# Fitting a nanobody to tRNA-dihydrouridine synthase B

How does a protein grip a helical surface where oily side chains lie among charged ones? Burying the nonpolar groups pays only if the shapes match and the nearby charges keep water or a polar partner. That is the problem posed by this site on tRNA-dihydrouridine synthase B from Bacteroidota, where the sequence used may be a single domain.

Target sequence: MVGRASFGTPWIFREIKHYLETGEELPKEPFSWYLDVLKQQINQSVNRLDERRGILHSRRHLAATPLFKGIPDFKSTRIAMLRANTMDELFEIMDGIEEKFGLR

Starting nanobody: QVQLQESGGGLVQAGGSLRLSCTTSGLNLDNANLSWFRQAPGEEREFVGAIIWSSGATDYADSVKGRFTISRDNAKNTFYLQMNSLKTEDTAVYYCAAVNLRRFMLGRPTAYWGQGTQVTVSS

Co-folded model of the target and the binder:
Amino acid sequence: MVGRASFGTPWIFREIKHYLETGEELPKEPFSWYLDVLKQQINQSVNRLDERRGILHSRRHLAATPLFKGIPDFKSTRIAMLRANTMDELFEIMDGIEEKFGLR
Amino acid sequence: QVQLQESGGGLVQAGGSLRLSCTTSGLNLDNANLSWFRQAPGEEREFVGAIIWSSGATDYADSVKGRFTISRDNAKNTFYLQMNSLKTEDTAVYYCAAVNLRRFMLGRPTAYWGQGTQVTVSS
């Protein structure tokens, strides 16, 4: 069962549990689906707090997420996201990832 | 070589507590999802809980939520299952498992399993 303690990436617990139970992976969602989950979490933090504190809080999620693991040459993009100070700035970087790294 | 070794199993009275350990070697823990599963005789292996090592995020099966806690010790490459308020239905062989998150995200998953440790809860 995936619950609220699945901070940052609730989908990863469900996917890994299924794999460990069955030896098969669940069907993958498009990259944009996973990115949208992360963006929703950031938006919720901003709405709960304010933009400045919500963005600062969200940096922990960005540093910890497995979503970007395996993307070659991702370090400069990760740093740019961690330095962003507004939701517009952060989301513009995030929205460019799929094309920049040829994930489409 | 990746190795997982459970320890800390044994006999305990219902209502009691027990802490299991899973010591890891050969894993890059910054990329690890670590899980506990259990299997009673004649039953399918059942998910108990998991931790993402790098973030400390956890997930638990409903049947153990509030009674079991997963934790980690960075210095010892070890994660734990603290089991409180034990019930006879918690009797099982407990296994730890590991999945490399980088390999998982690349679509090349590999699972590693320990050999298991017996937990017996008597009434």
């Amino acid at each position: 069962m995936v619950g609220r303690a699945s901070f940052g990436t609730p989908w990863i617990f469900r996917e890994i549990k299924h794999y460990l139970e069955t030896g098969e992976e669940l069907p993958k969602e498009p990259f944009s689906w996973y990115l949208d989950v992360l963006k929703q979490q950031i938006n919720q933090s901003v709405n709960r707090l304010d933009e400045r504190r919500g963005i600062l809080h969200s940096r922990r999620h960005l540093a910890a997420t497995p979503l970007f693991k395996g993307i070659p040459d991702f370090k400069s993009t990760r740093i740019a996201m961690l330095r962003a100070n507004t939701m517009d700035e952060l989301f513009e970087i995030m929205d460019g990832i799929e094309e920049k790294f040829g994930l489409r | 070589q990746v190795q997982l070794q459970e320890s800390g199993g044994g006999l305990v009275q219902a209502g009691g507590s027990l802490r299991l350990s899973c010591t890891t070697s050969g894993l890059n823990l910054d990329n690890a999802n670590l899980s506990w599963f259990r299997q009673a005789p004649g039953e399918e292996r059942e998910f108990v809980g998991a931790i993402i090592w790098s973030s400390g995020a956890t997930d638990y099966a409903d049947s153990v939520k509030g009674r079991f806690t997963i934790s980690r010790d960075n210095a010892k490459n070890t994660f734990y299952l603290q089991m409180n308020s034990l019930k006879t239905e918690d009797t099982a062989v407990y296994y730890c498992a590991a999945v490399n998150l980088r390999r998982f995200m690349l679509g090349r998953p590999t699972a590693y399993w320990g050999q298991g440790t017996q937990v017996t809860v008597s009434s």

All structures and binding effects here are model predictions, not experimental findings. Numbering runs sequentially along each chain rather than following an antibody scheme.

At the start, the nanobody's CDR2 loop gathers around the target's Phe13, while its framework meets target Lys17, Leu20 and Glu21. CDR3 stretches across the target's helix from Trp11 to Leu20 and reaches the loop residues Lys69 and Gly70. Each candidate makes one change to the reference, the best design so far, and is compared with it.

## 1. F104V

Phe104, in the nanobody's CDR3, lies against target Ile12, Glu15, Ile16 and Tyr19. With valine there, predicted binding is far weaker. The model finds no convincing placement for the nanobody, so there are no new contacts to read. Valine is probably too short to cover the surface that the ring spans.

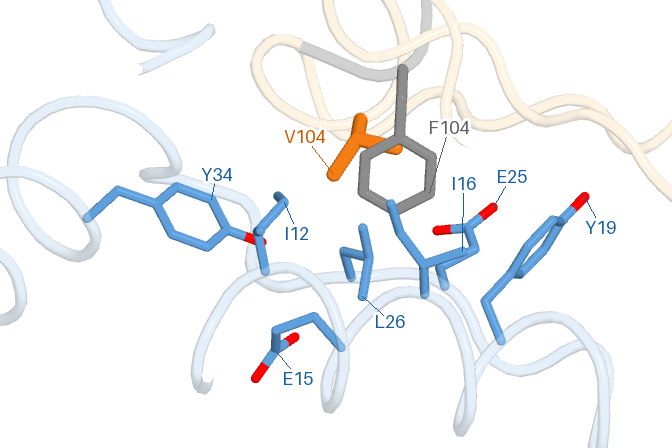
F104V near target Ile12, Glu15, Ile16 and Tyr19, with the old side chain gray, the new one orange and target residues blue. Each close-up shows one of several predicted models, with close polar atoms joined by dashes; a bond that most other predictions lack is treated as absent in the text.

## 2. A57W

Ala57 in CDR2 touches only the target's Phe13, and this candidate puts tryptophan in its place. It ranks better and becomes the reference. Trp57 keeps Phe13 and extends to target Gly8, Thr9, His61, Ala64 and Thr65; elsewhere, nanobody Arg102 picks up target Gly70. The broad indole ring seems to bridge a loop and a helix that a methyl group cannot reach.

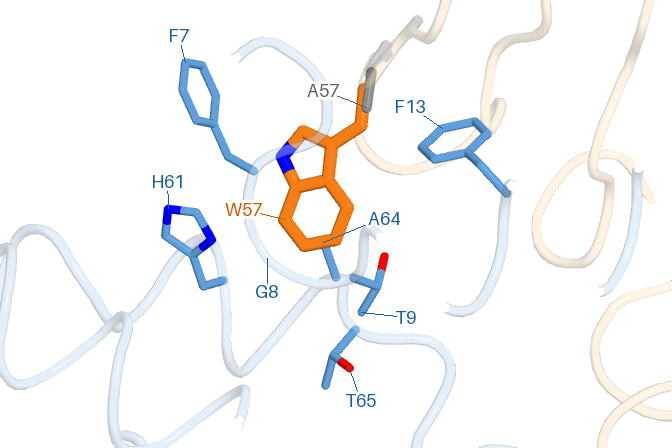
A57W among target Gly8, Thr9, Phe13, His61, Ala64 and Thr65.

## 3. M105L

Leucine replaces CDR3's Met105, which rests on target Trp11 and Leu67. The candidate ranks much worse. Leu105 keeps Trp11 but trades Leu67 for target Ile12 and Pro66. Nanobody Asn31 loses its hydrogen bond to target Lys69, while Trp57 and Arg102 let go of target Thr9 and Gly70, respectively. A branched side chain may sit differently enough to disturb the surrounding interface.

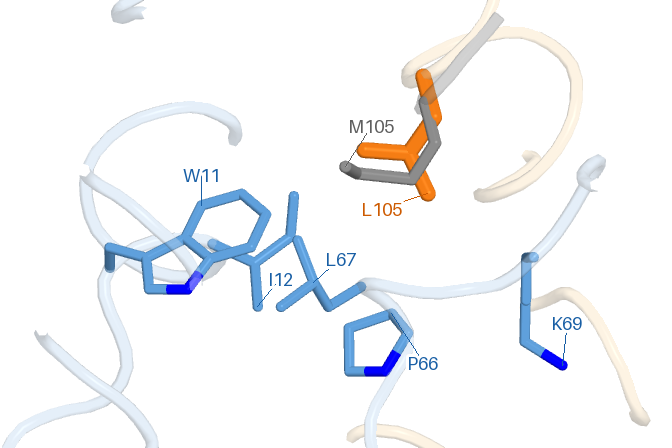
M105L beside target Trp11, Ile12, Pro66 and Leu67.

## 4. F104W

Here the nanobody's Phe104, still against target Ile12, Glu15, Ile16 and Tyr19, becomes tryptophan. Predicted binding is stronger, and the change joins A57W in the reference.

Trp104 covers the same residues and adds a hydrogen bond to target Glu15. Indole offers both a flat nonpolar face and an NH donor, which plausibly suits an oily patch bordered by an acid. The gain comes even though nanobody Val99 loses contact with target Tyr19 and nanobody Pro109 loses its backbone hydrogen bond to that tyrosine.

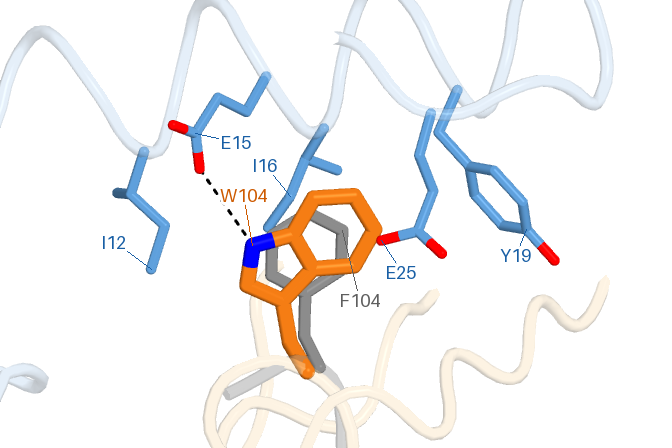
F104W with target Ile12, Glu15, Ile16 and Tyr19.

## 5. R102Y

Arg102 in CDR3 leans on target Gly70. Swapping it for tyrosine gives a candidate that ranks worse. Tyr102 still meets Gly70, but the backbone hydrogen bond that nanobody Asp30 makes to target Lys69 in the reference disappears. Arginine's long, flexible chain may accommodate this target loop more easily than a stiff ring.

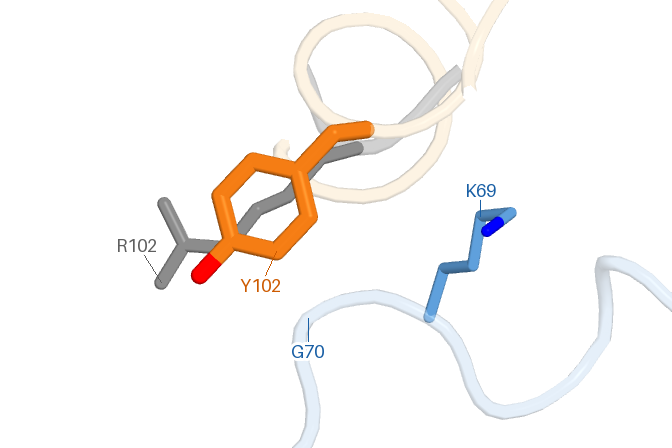
R102Y next to target Lys69 and Gly70.

## 6. G107I

Gly107 in CDR3 has no lasting contact with the target, and this change gives it an isoleucine side chain. Predicted binding is much weaker, with no reliable arrangement of the complex. Contacts cannot explain this. Glycine allows backbone angles that isoleucine resists, so the loop may need it to turn.

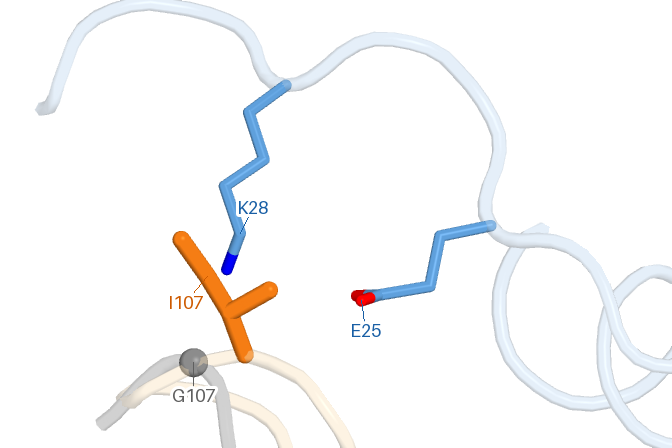
G107I near target Glu25 and Lys28, with the variant laid onto the reference's pose.

## 7. M105W

In the current reference, nanobody Met105 touches target Trp11, Leu67 and Lys69. Tryptophan in this position ranks far worse, and the model cannot settle on a way to dock it. Together with the leucine result, this suggests a space that accepts a slender, flexible chain more readily than a branch or a bulky ring.

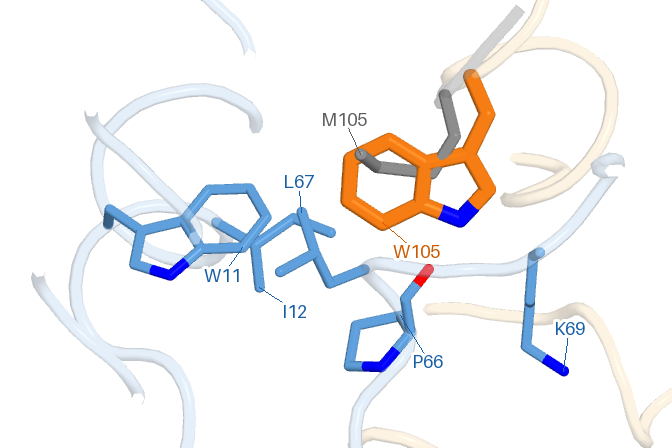
M105W overlaid on the reference's pose, near target Trp11, Leu67 and Lys69.

## 8. W57L

The nanobody's Trp57 spans target Gly8, Thr9, Phe13, His61, Ala64 and Thr65. When leucine takes over, predicted binding is weaker. Leu57 holds on to Phe13 alone. Being hydrophobic is apparently not enough here without the reach of the indole.

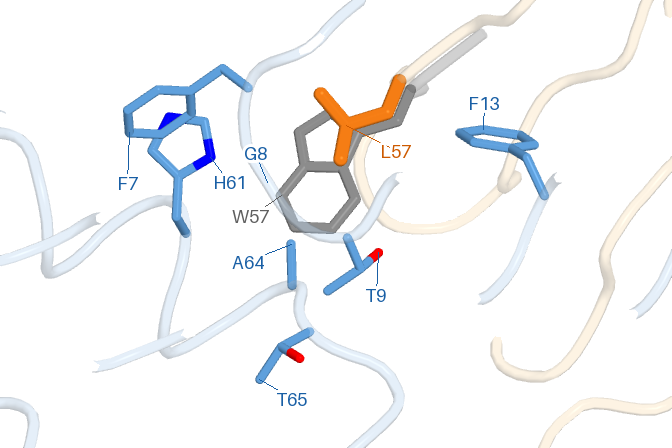
W57L with target Gly8, Thr9, Phe13, His61, Ala64 and Thr65.

## 9. I51F

Ile51 in CDR2 only grazes target Phe13. Changed to phenylalanine, it yields a candidate that ranks far worse. Phe51 makes no consistent target contact, so the contacts say little about a loss this large. This position usually points into a nanobody's core, where a larger ring could displace the neighboring residues that do meet Phe13.

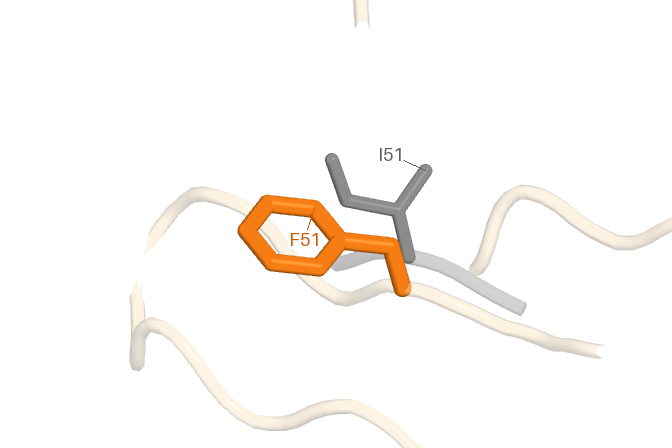
I51F with the reference nanobody laid onto the new pose, where no target residue is close enough to be drawn.

## 10. P109L

Pro109 in CDR3 sits against target Tyr19 and Glu25. With leucine instead, predicted binding is much weaker.

Locally, the result looks attractive: Leu109 keeps both partners, makes backbone hydrogen bonds to them and reaches target Ile16. Other contacts shift, however. Nanobody Leu101 gains target Ile16 and Pro66 but loses Lys69, nanobody Trp104 gains target Trp11, and nanobody Trp57 loses target Thr9 and Thr65. Proline's ring may hold CDR3 in a shape that suits the whole interface, a benefit that extra local contacts cannot replace.

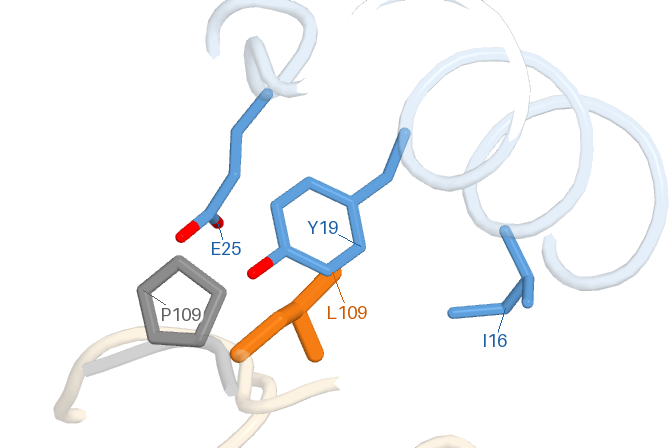
P109L alongside target Ile16, Tyr19 and Glu25.

## 11. V99I

Val99, near the start of CDR3, contacts target Ile16 and Leu20; isoleucine lengthens it by one carbon. The candidate ranks about the same, and the reference keeps valine. Ile99 adds a contact with target Tyr19. There seems to be room for either branched side chain, with little reward for the extra bulk.

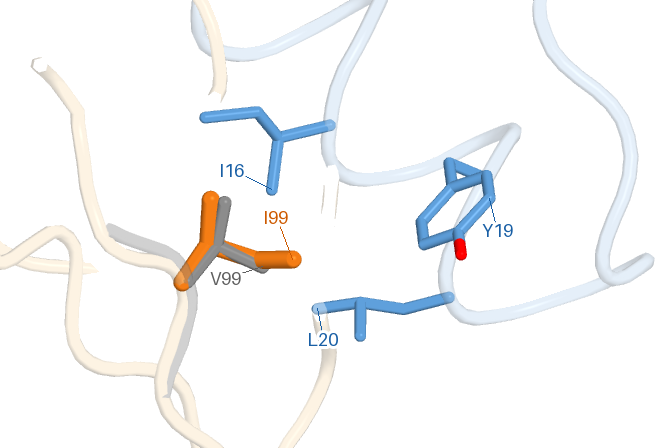
V99I facing target Ile16, Tyr19 and Leu20.

## 12. W57A

This change returns nanobody Trp57, which reaches from target Gly8 and Thr9 across Phe13 to His61, Ala64 and Thr65, to the original alanine. It ranks worse. Only the Phe13 contact survives, so the wider coverage appears to remain useful with Trp104 in place.

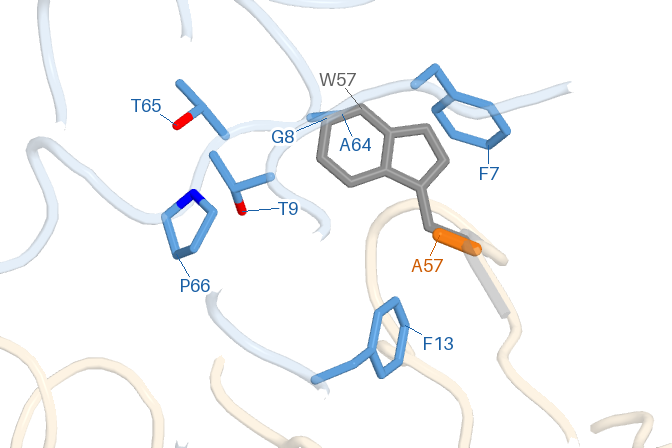
W57A near target Gly8, Thr9, Phe13, Ala64 and Thr65.

## 13. W57S

Serine now replaces nanobody Trp57, putting a hydroxyl near a patch that includes the target's polar Thr9, His61 and Thr65. Predicted binding is weaker. Like alanine and leucine, Ser57 touches just target Phe13. Small polar and nonpolar side chains probably fall short for the same reason: they cannot span the patch.

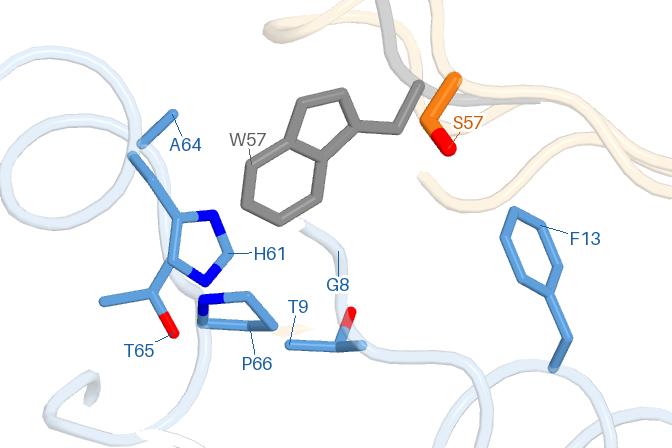
W57S amid target Gly8, Thr9, Phe13, His61, Ala64 and Thr65.

## 14. R102G

Glycine removes the side chain of nanobody Arg102, which rests on target Gly70. This candidate ranks worse than the reference. Gly102 loses that contact and merely brushes target Lys69. Since tyrosine keeps Gly70 and also falls behind, arginine's length, flexibility or charge may matter beyond the contact itself.

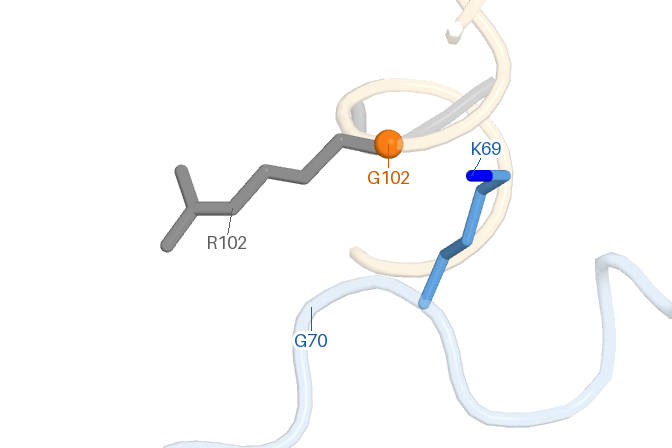
R102G by target Lys69 and Gly70.

## 15. P109Y

The nanobody's Pro109, next to target Tyr19 and Glu25, becomes tyrosine. The result ranks far worse, and no dependable bound structure emerges. Leucine and tyrosine differ greatly in shape, but both remove proline's backbone constraint, which makes that a plausible common cause.

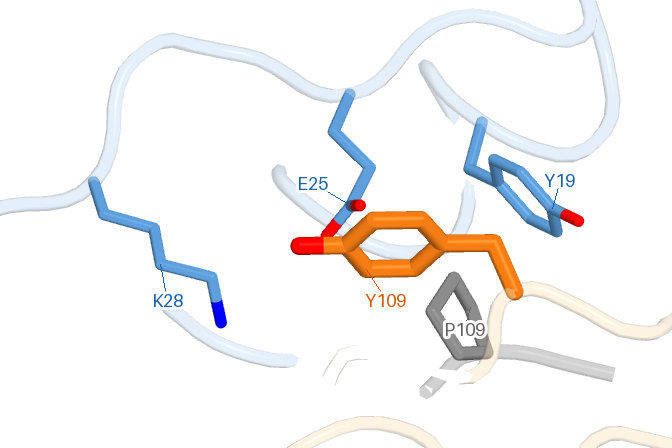
P109Y placed on the reference's pose, near target Tyr19, Glu25 and Lys28.

## 16. W104L

Nanobody Trp104 covers target Ile12, Glu15, Ile16 and Tyr19 and hydrogen-bonds to Glu15. Substituting leucine makes predicted binding far weaker and leaves the nanobody's placement uncertain. The missing hydrogen bond is unlikely to be the whole story, because phenylalanine docks without it. What both leucine and valine lack is a broad aromatic face.

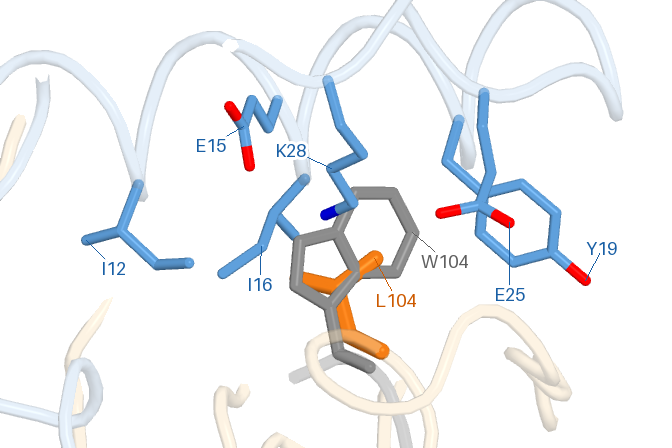
W104L with target Ile12, Glu15, Ile16 and Tyr19.

## 17. D59V

Asp59 in CDR2 lies against target Phe13, and valine offers that ring a nonpolar neighbor. The candidate ranks worse. Val59 still touches Phe13, so the contacts leave the loss unexplained. Aspartate may be more comfortable if this position is partly exposed to water.

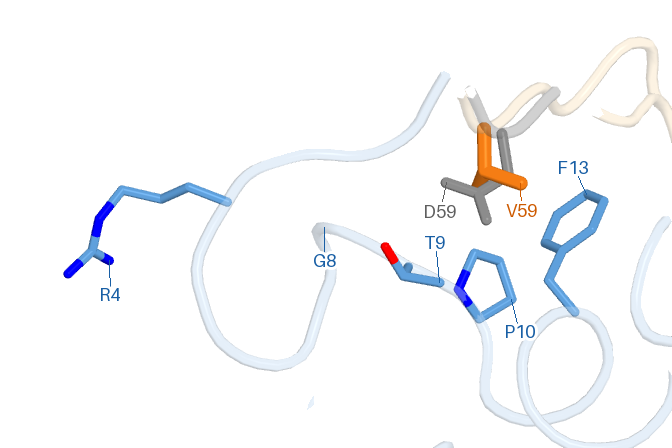
D59V near target Arg4, Thr9, Pro10 and Phe13.

## 18. M105V

Valine takes the place of nanobody Met105, which meets target Trp11, Leu67 and Lys69. Predicted binding comes out much weaker. Val105 retains only Lys69, and nanobody Arg102 loses target Gly70. With valine, leucine and tryptophan all faring badly, the site appears to favor methionine's combination of length and an unbranched shape.

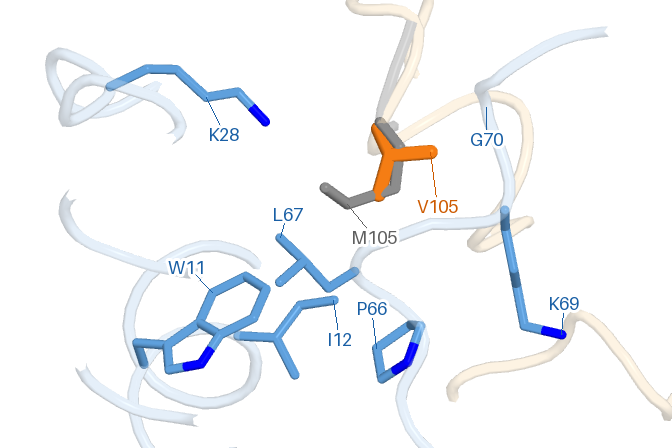
M105V among target Trp11, Leu67, Lys69 and Gly70.

## 19. L101I

Leu101 in CDR3 touches target Ile12 and Lys69. Isoleucine has the same atoms but branches closer to the backbone. It ranks far worse. Ile101 keeps both partners, yet nanobody Asp30 loses its backbone hydrogen bond to target Lys69, and nanobody Arg102 comes away from target Gly70. Moving the branch may nudge CDR3 enough to loosen its fit against that target loop.

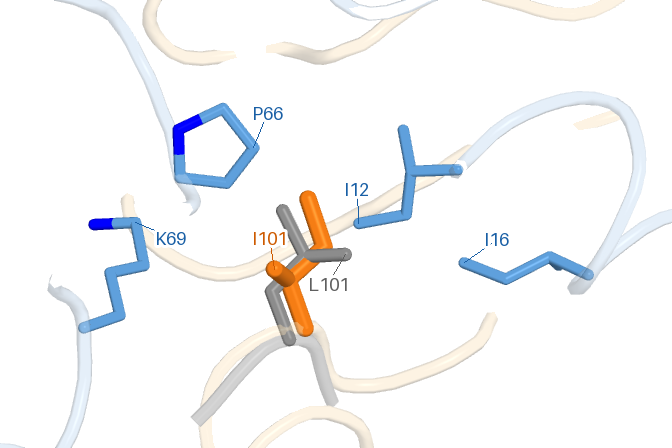
L101I beside target Ile12, Ile16, Pro66 and Lys69.

## The resulting design

The best design carries A57W/F104W. It ranks far better than the starting nanobody, and its interface is predicted with confidence.

Final nanobody: QVQLQESGGGLVQAGGSLRLSCTTSGLNLDNANLSWFRQAPGEEREFVGAIIWSSGWTDYADSVKGRFTISRDNAKNTFYLQMNSLKTEDTAVYYCAAVNLRRWMLGRPTAYWGQGTQVTVSS

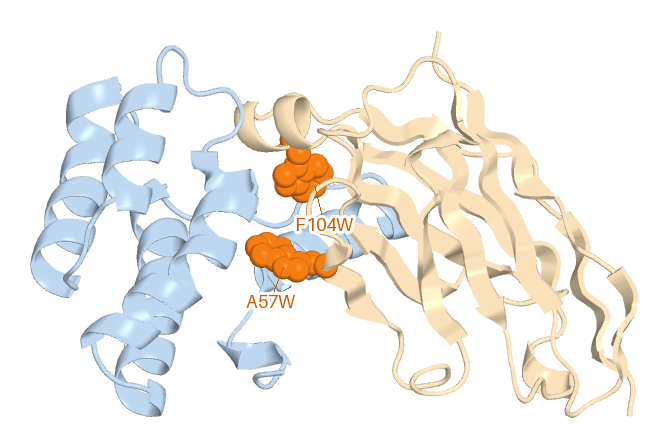
The final complex, with the target pale blue, the nanobody pale orange and the side chains of A57W/F104W as orange spheres.

## What this target wants

The predictions favor large aromatic side chains at two nanobody positions. At 57, tryptophan extends coverage from target Phe13 to the surface around Thr9, His61 and Thr65. At 104, a ring covers target Ile12, Ile16 and Tyr19, and tryptophan adds a hydrogen bond to Glu15. Small or aliphatic replacements rank worse at both.

Near the target's Trp11 and its Lys69–Gly70 loop, exact shape appears to count for more than size. The favored nanobody residues are slender Met105, Leu101 rather than its isomer, and Arg102, with Asp30 and Asn31 hydrogen-bonding to target Lys69. Nanobody position 99 accepts valine or isoleucine against target Ile16 and Leu20, while position 59 prefers aspartate to valine. Framework residues Phe37, Phe47 and Trp113 cover the target's Lys17, Leu20 and Glu21 between them, though none was varied.

Finally, the predictions argue against adding bulk at nanobody Ile51, Gly107 or Pro109. These residues probably shape the binding loops, and even a replacement that touches more of the target can rank far worse.